# Tuning a helical minibinder against a DUF6922 protein

The target was a DUF6922 domain-containing protein from a Candidatus Woesebacteria bacterium, possibly just one domain of it: MSSLPLYFKKLFWDIDFSTLEKDKNKEFIIERVLEFGDVCDFEDLKKLYSLEDIKNVLKNSRNLSFKSANFYALILKVPRKEVLCLRKPLIQRQDRF

The starting design was a 63-residue minibinder: MSYEELAYRLFKIYHAAESGGMSPEELERAKRLVREVMKRTDDPNMLDFLDLVEEAIEEELRQ

This is the structural model for those sequences.
């Protein structure tokens, strides 16, 4: 049984939601919510995980779009240079989606 | 409105603009909000984010 809010199921369209475990799949769950979730999903994420855990995933993820990484660096007050997804060369700014 | 509340509102606009869920009138109002916030902030992280939101709005308006 998933220990996650059922509301999150929409974000995990590509797997069996019942197989997700809060502690075993922490990084995957956090990444999926940061990339595809809305404001309500992020508020629920903060109830499940510490801010430190969320920041660590933000910093070390290689799977976030520039859009999501930029927004959460702003919200979580993480310096952009500490976020791997934001340290990419800027020579392709027109491809920021 | 607090800074965090403003950032969340802009994020919702960004998602809505990208999904095609906004009318041209809503897009024009959102663009005006973005421009007003740009005038009122000197935070480089917010300015970078506002640029992303504005580009999404303008891309949708070009359709």
């Amino acid at each position: 049984m998933s220990s996650l809010p059922l509301y999150f199921k929409k974000l995990f369209w590509d797997i069996d939601f019942s197989t997700l475990e809060k502690d075993k799949n922490k990084e995957f769950i956090i990444e999926r919510v940061l990339e595809f979730g809305d404001v309500c999903d992020f508020e629920d994420l903060k109830k499940l995980y510490s801010l430190e855990d969320i920041k660590n995933v933000l910093k070390n993820s290689r799977n976030l779009s520039f859009k999501s990484a930029n927004f959460y660096a702003l919200i979580l007050k993480v310096p952009r240079k500490e976020v791997l997804c934001l340290r990419k060369p800027l020579i392709q700014r027109q491809d920021r989606f | 409105m607090s800074y965090e509340e403003l950032a969340y509102r802009l994020f919702k606009i960004y998602h809505a603009a990208e999904s095609g869920g906004m009318s041209p009138e809503e897009l024009e109002r959102a663009k005006r909000l973005v421009r007003e916030v740009m005038k009122r902030t000197d935070d480089p992280n917010m300015l970078d984010f506002l640029d992303l939101v504005e580009e999404a709005i303008e891309e949708e308006l070009r359709q």

The site on the target was mostly helical. It took in Val39, Phe42, Glu43 and Lys46, along with Phe66, Lys67, Asn70, Phe71, Ala73, Leu74, Ile75 and Arg80. Loops supplied Lys77, Val78, Pro79 and Arg96. All structures and binding effects described here were computed, and none was measured.

Each variant carried one mutation in the binder and was compared with the template, meaning the best design up to that point. The first template was the starting design, which could not be placed on the target with confidence.

## The binder's loop and first helix

D43Y left the binder's predicted hold on the target about as it was. It replaced an acidic loop residue with a large aromatic one, but neither version had a reliable binding position, so there were no contacts to compare. The template kept Asp43.

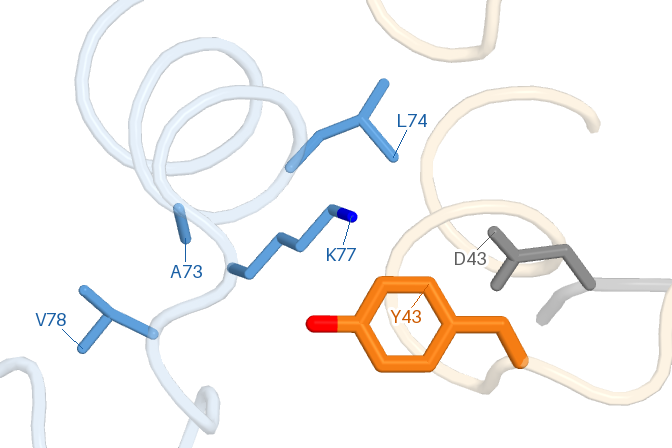
D43Y near the target's Ala73, Leu74, Lys77 and Val78, with the old side chain in gray, the new one in orange and target residues in blue. Each close-up shows one of several predicted models, with close polar atoms joined by dashes; some don't hold up in repeat predictions, and the text doesn't count them.

Y14Q, in helix 1, was neutral for predicted binding. Trading the ring for a flexible amide left the placement just as uncertain, and the mutation was set aside.

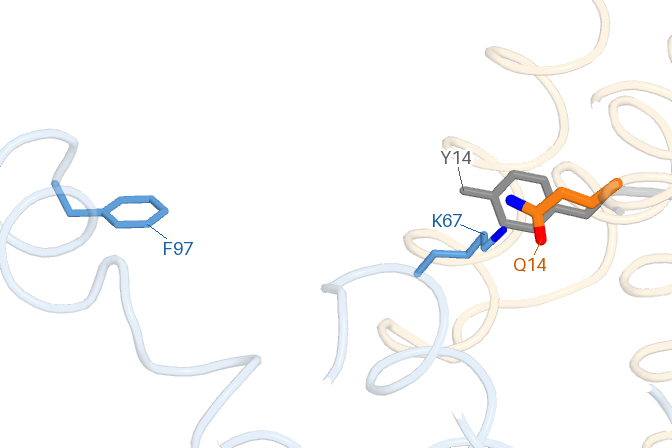
Y14Q with the target's Lys67 and Phe97.

The Y8F variant was modelled to bind about as tightly as the template. This helix 1 mutation removed only a hydroxyl group, and the binder still had no clear place on the target. Tyr8 stayed.

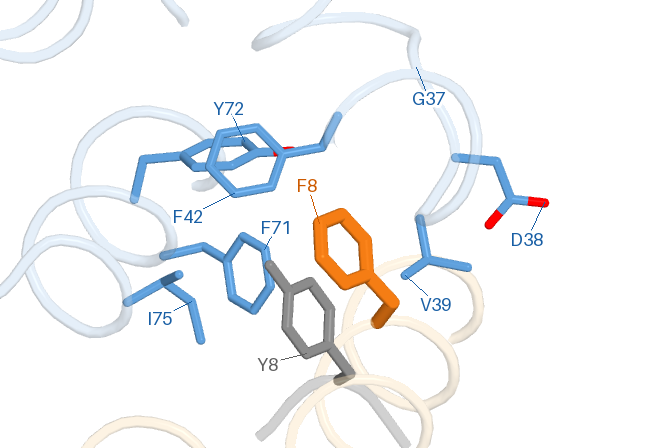
Y8F among target residues including Val39, Phe42, Phe71 and Ile75.

One would expect the A7D variant to bind more weakly than the template. It put a charged group where helix 1 had only a methyl. Aspartate is costly to bury and a poor helix former, and either could have mattered, but with both complexes uncertain no particular contact could be blamed. The mutation was dropped.

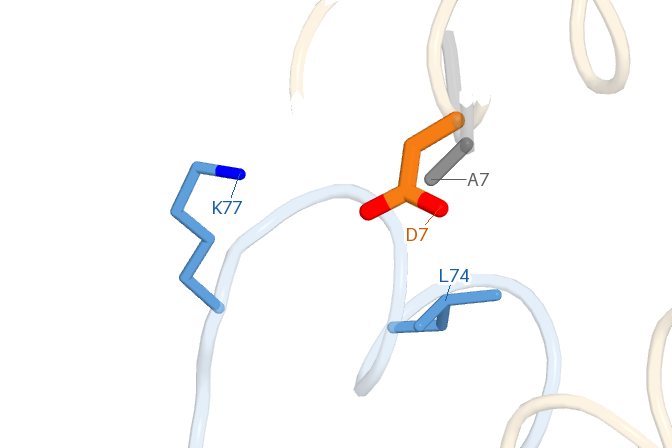
A7D near the target's Leu74 and Lys77, with the old binder laid onto the new pose.

## Along the third helix

E55Q left the computed grip essentially unchanged. It removed a negative charge from helix 3 while preserving the side chain's shape, and the binder's position remained unresolved. The starting design was still the template.

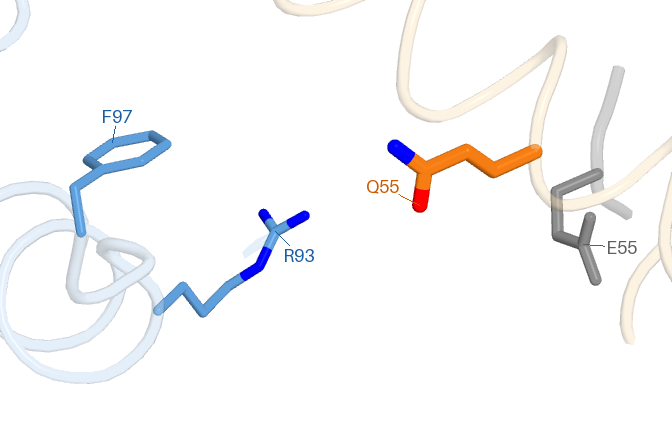
E55Q with the target's Arg93 and Phe97.

D48A was predicted to be beneficial for binding. The binder now settled into a credible position, with Ala48 of helix 3 resting against the target's Arg80. Charge alone would have suggested keeping an aspartate near an arginine. However, arginine also has a long hydrocarbon stem, and a methyl group may have fitted against it more comfortably. Alanine's preference for helices could have helped too. This variant became the template.

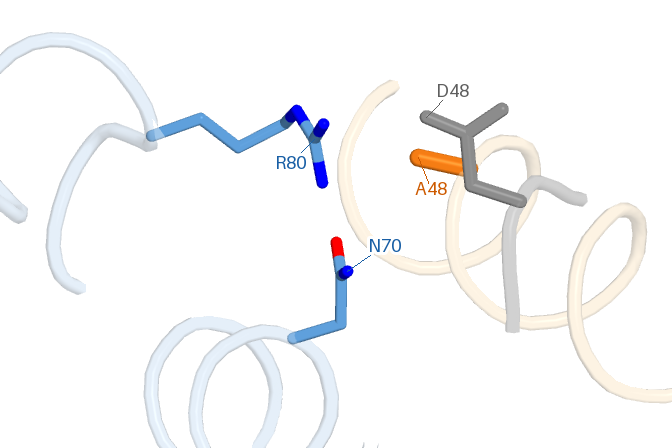
D48A beside the target's Asn70 and Arg80.

The L52Y variant was computed to bind less tightly than this new template. The binder's Leu52, a turn further along helix 3, had nestled against the target's Phe66 and Asn70. With tyrosine there, the model no longer gave a trustworthy complex. The long, rigid ring was probably too much for the space, and the mutation was discarded.

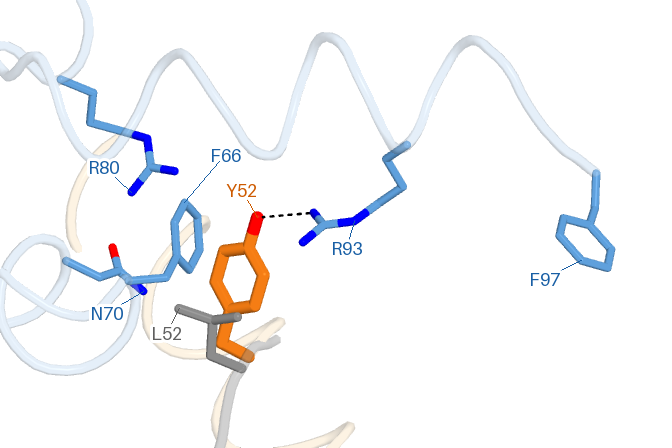
L52Y with target residues including Phe66, Asn70 and Arg80.

The F49E variant would be expected to bind far more weakly than the template. The binder's Phe49 had lain against the target's Asn70, Phe71 and Leu74, and with glutamate the binder lost its defined position. That patch is largely nonpolar, so the mutation likely did double harm, removing a broad packing surface and introducing a charge that would prefer to stay in water. Phe49 was retained.

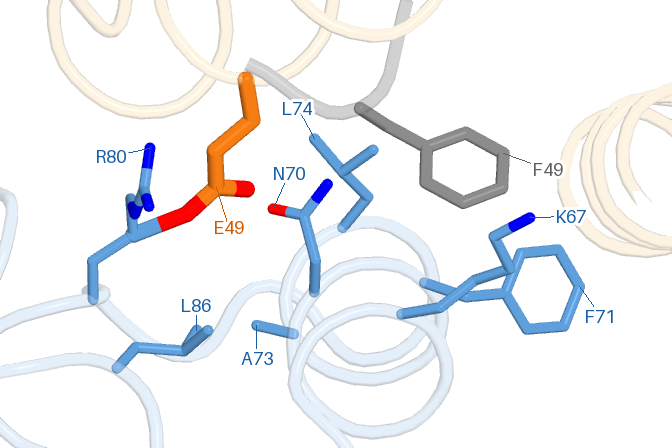
F49E among target residues including Asn70, Phe71 and Leu74.

## Around the target's Phe71 and Lys67

Y8I left the predicted hold about where the template had it. In helix 1, Tyr8 had reached the target's Val39, Phe71 and Ile75, whereas the shorter isoleucine met only Val39. The ring's extra reach apparently added little, or isoleucine compensated in some way the contacts did not show. The template was unchanged.

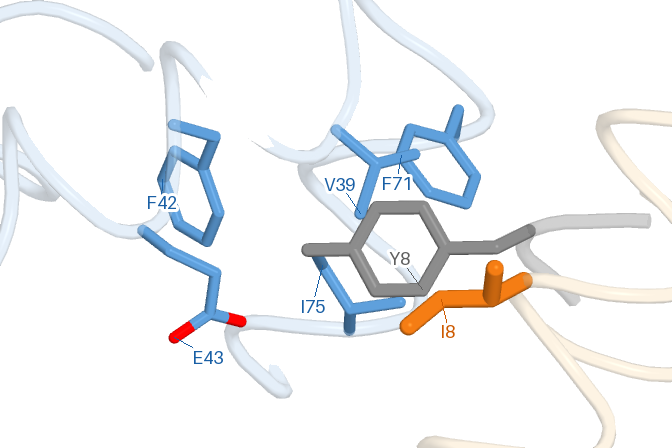
Y8I with target residues including Val39, Phe71 and Ile75.

A7V was detrimental to modelled binding. The binder's Ala7 had only grazed the target's Phe71, Leu74 and Ile75, which might have looked like a gap worth filling. Yet with valine, the binder could no longer be placed reliably. Together with A7D, this suggested that the helix came too close to the target for anything much larger than a methyl, although both replacements also suit helices less well than alanine. Ala7 stayed.

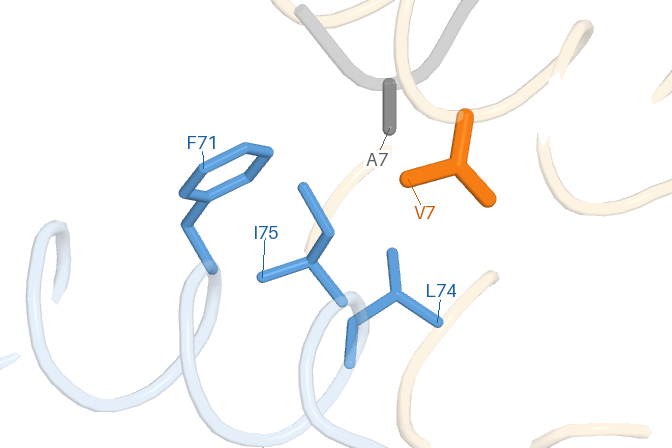
A7V facing the target's Phe71, Leu74 and Ile75.

The F49H variant was predicted to bind less tightly than the template. Histidine offered a smaller, more polar ring in place of the one lying on the target's Asn70, Phe71 and Leu74, and the complex again became uncertain. The setback was milder than with glutamate, consistent with a position that favored nonpolar surface and for which a flat ring alone was insufficient. It was not carried forward.

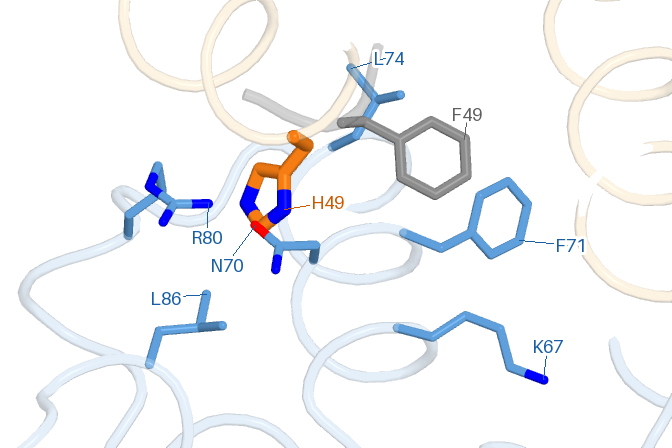
F49H near target residues including Asn70, Phe71 and Leu74, with the variant laid onto the earlier design's pose.

One would expect the H15M variant to bind about as tightly as the template. His15, in helix 1, had both leaned on the target's Lys67 and formed a hydrogen bond with it, while methionine made no lasting contact. The bond evidently counted for little, perhaps because water can satisfy a lysine about as well. The template kept histidine.

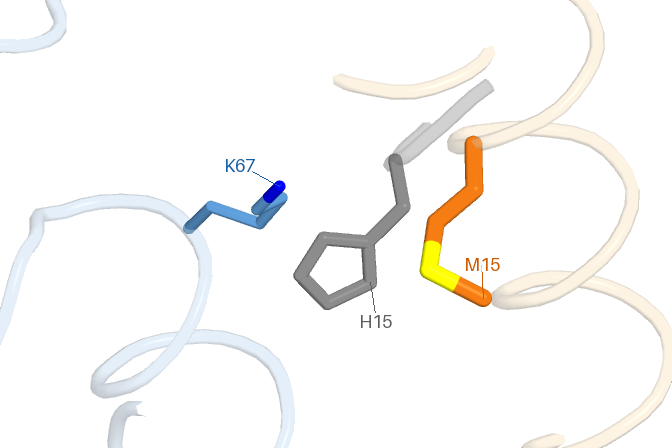
H15M with the target's Lys67.

F11L made the predicted hold much tighter than the template's. The binder's Phe11, in helix 1, had sat against the target's Lys67 and Phe71, and leucine touched the same residues. The contacts shifted elsewhere: the binder's Leu52 gained the target's Lys67 and lost Asn70, while His15 gave up its hydrogen bond to Lys67.

Those changes did not by themselves explain so large a gain. One possibility is that the smaller, more adaptable leucine stayed hydrophobic while allowing both helices to seat better. The variant, carrying D48A and F11L, became the template.

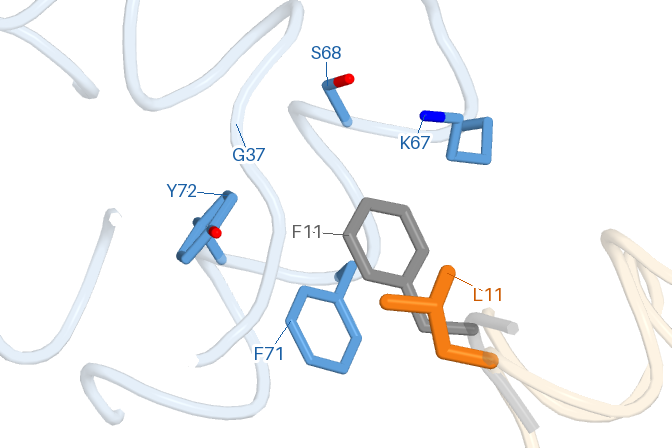
F11L among target residues including Lys67, Phe71 and Tyr72.

L52V was computed to be beneficial for binding. In the current template, Leu52 met the target's Phe66 and Lys67. Valine kept those contacts and also reached Asn70, while the binder's His15 stopped resting on Lys67. That a shorter side chain gained a neighbor hinted that helix 3 could now sit closer, a reading that also fitted the weaker prediction for bulky tyrosine. L52V joined D48A and F11L in the template.

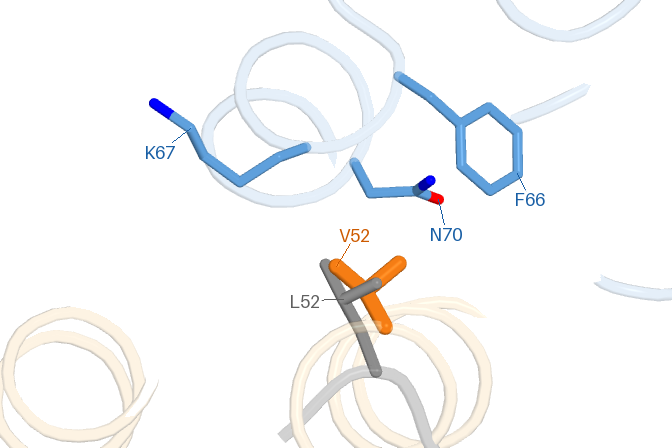
L52V against the target's Phe66, Lys67 and Asn70.

## The second helix and the start of the third

The E25A variant was modelled to bind as tightly as the template, or nearly so. Neither glutamate nor alanine at this helix 2 position made sustained contact with the target, so removing the charge had little to act on. Glu25 was kept.

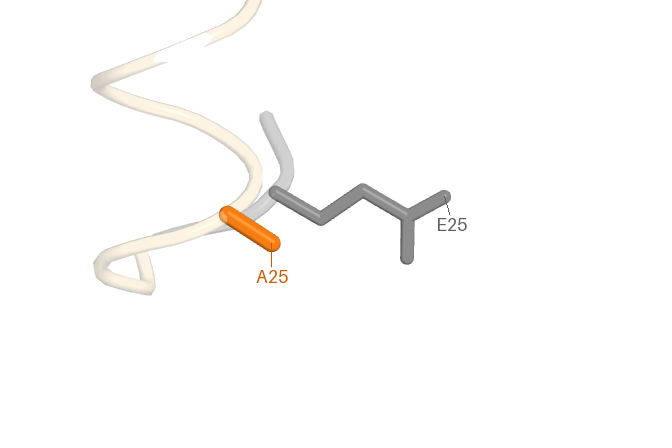
E25A, with no target residue close enough to be drawn.

The E28R variant would be expected to bind about as well as the template. It reversed a charge on helix 2, but both side chains stayed clear of the target, and any longer-range electrostatic effect was too small to register. It was not adopted.

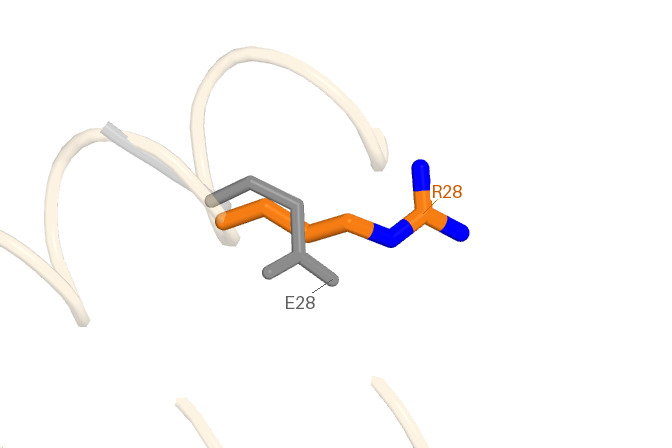
E28R, with no target residue near enough to show.

L47V left the predicted hold much as it was. Although this helix 3 position was next to Ala48, neither leucine nor valine engaged the target consistently. Neighbors along a helix point about 100 degrees apart, so one can face a partner while the next misses it. Leu47 remained.

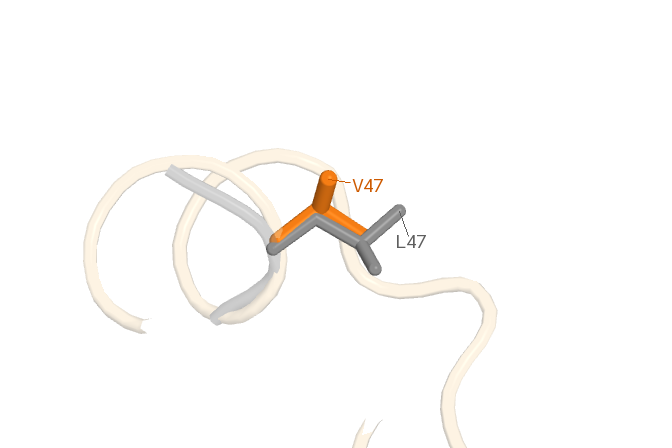
L47V, with no target residue within drawing range.

## The assembled interface

The best design overall carried D48A, F11L and L52V: MSYEELAYRLLKIYHAAESGGMSPEELERAKRLVREVMKRTDDPNMLAFLDVVEEAIEEELRQ

It was predicted to bind far better than the starting design, and its interface was modelled with confidence. All three retained mutations made a side chain smaller.

On the binder's helix 1, Tyr3 and Ala7 met the target's Leu74, Tyr8 covered Val39, Phe71 and Ile75, Leu11 lay on Phe71, and Tyr14 rested on Lys67. On helix 3, Met46 touched the target's Leu74, Ala48 met Arg80, Phe49 spanned Asn70, Phe71 and Leu74, and Val52 sat against Phe66, Lys67 and Asn70.

Polar interactions accompanied this packing. The binder's Asn45 hydrogen-bonded to the backbone of the target's Ala73 and Val78 while lying against Leu74 and Arg80, and the binder's Asp51 formed a salt bridge with the target's Arg96.

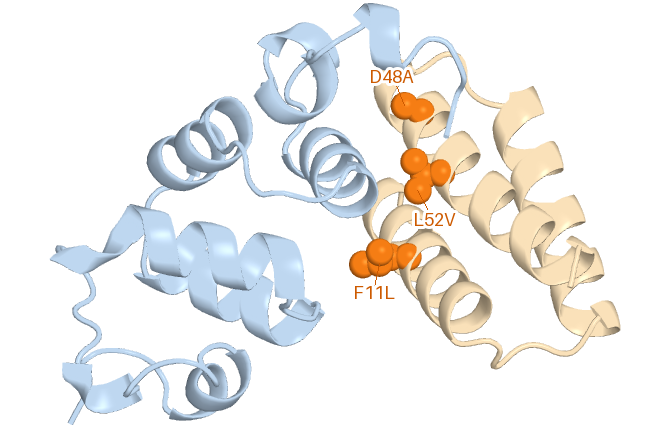
The whole final complex, with the target in pale blue, the binder in pale orange and the side chains that differ from the start as orange spheres.

## What this target wants from a binder

The predictions favored two helices fitted closely over the nonpolar surface around the target's Phe71 and Leu74. On the binder, they favored a hydrophobic ring at position 49, alanine at 7 and 48, leucine over phenylalanine at 11, and compact valine at 52. They argued against polar or charged replacements for Phe49, larger side chains at 7, aromatic bulk at 52, and aspartate at 48, despite the target's nearby Arg80.

Binder positions 8 and 15 tolerated the substitutions tried, and 25, 28 and 47 offered no predicted gain. Tyr14 was varied only before the binder had a reliable position, so its importance remained open. Asn45 and Asp51 supplied polar partners for the target's backbone and Arg96, though neither was tested by mutation. The binder's Glu4 also went untested, and it sat close to the target's like-charged Glu43, a pairing that general chemistry would suggest avoiding.

Above all, the predictions favored hydrophobic side chains sized to the available space, which here often meant smaller ones.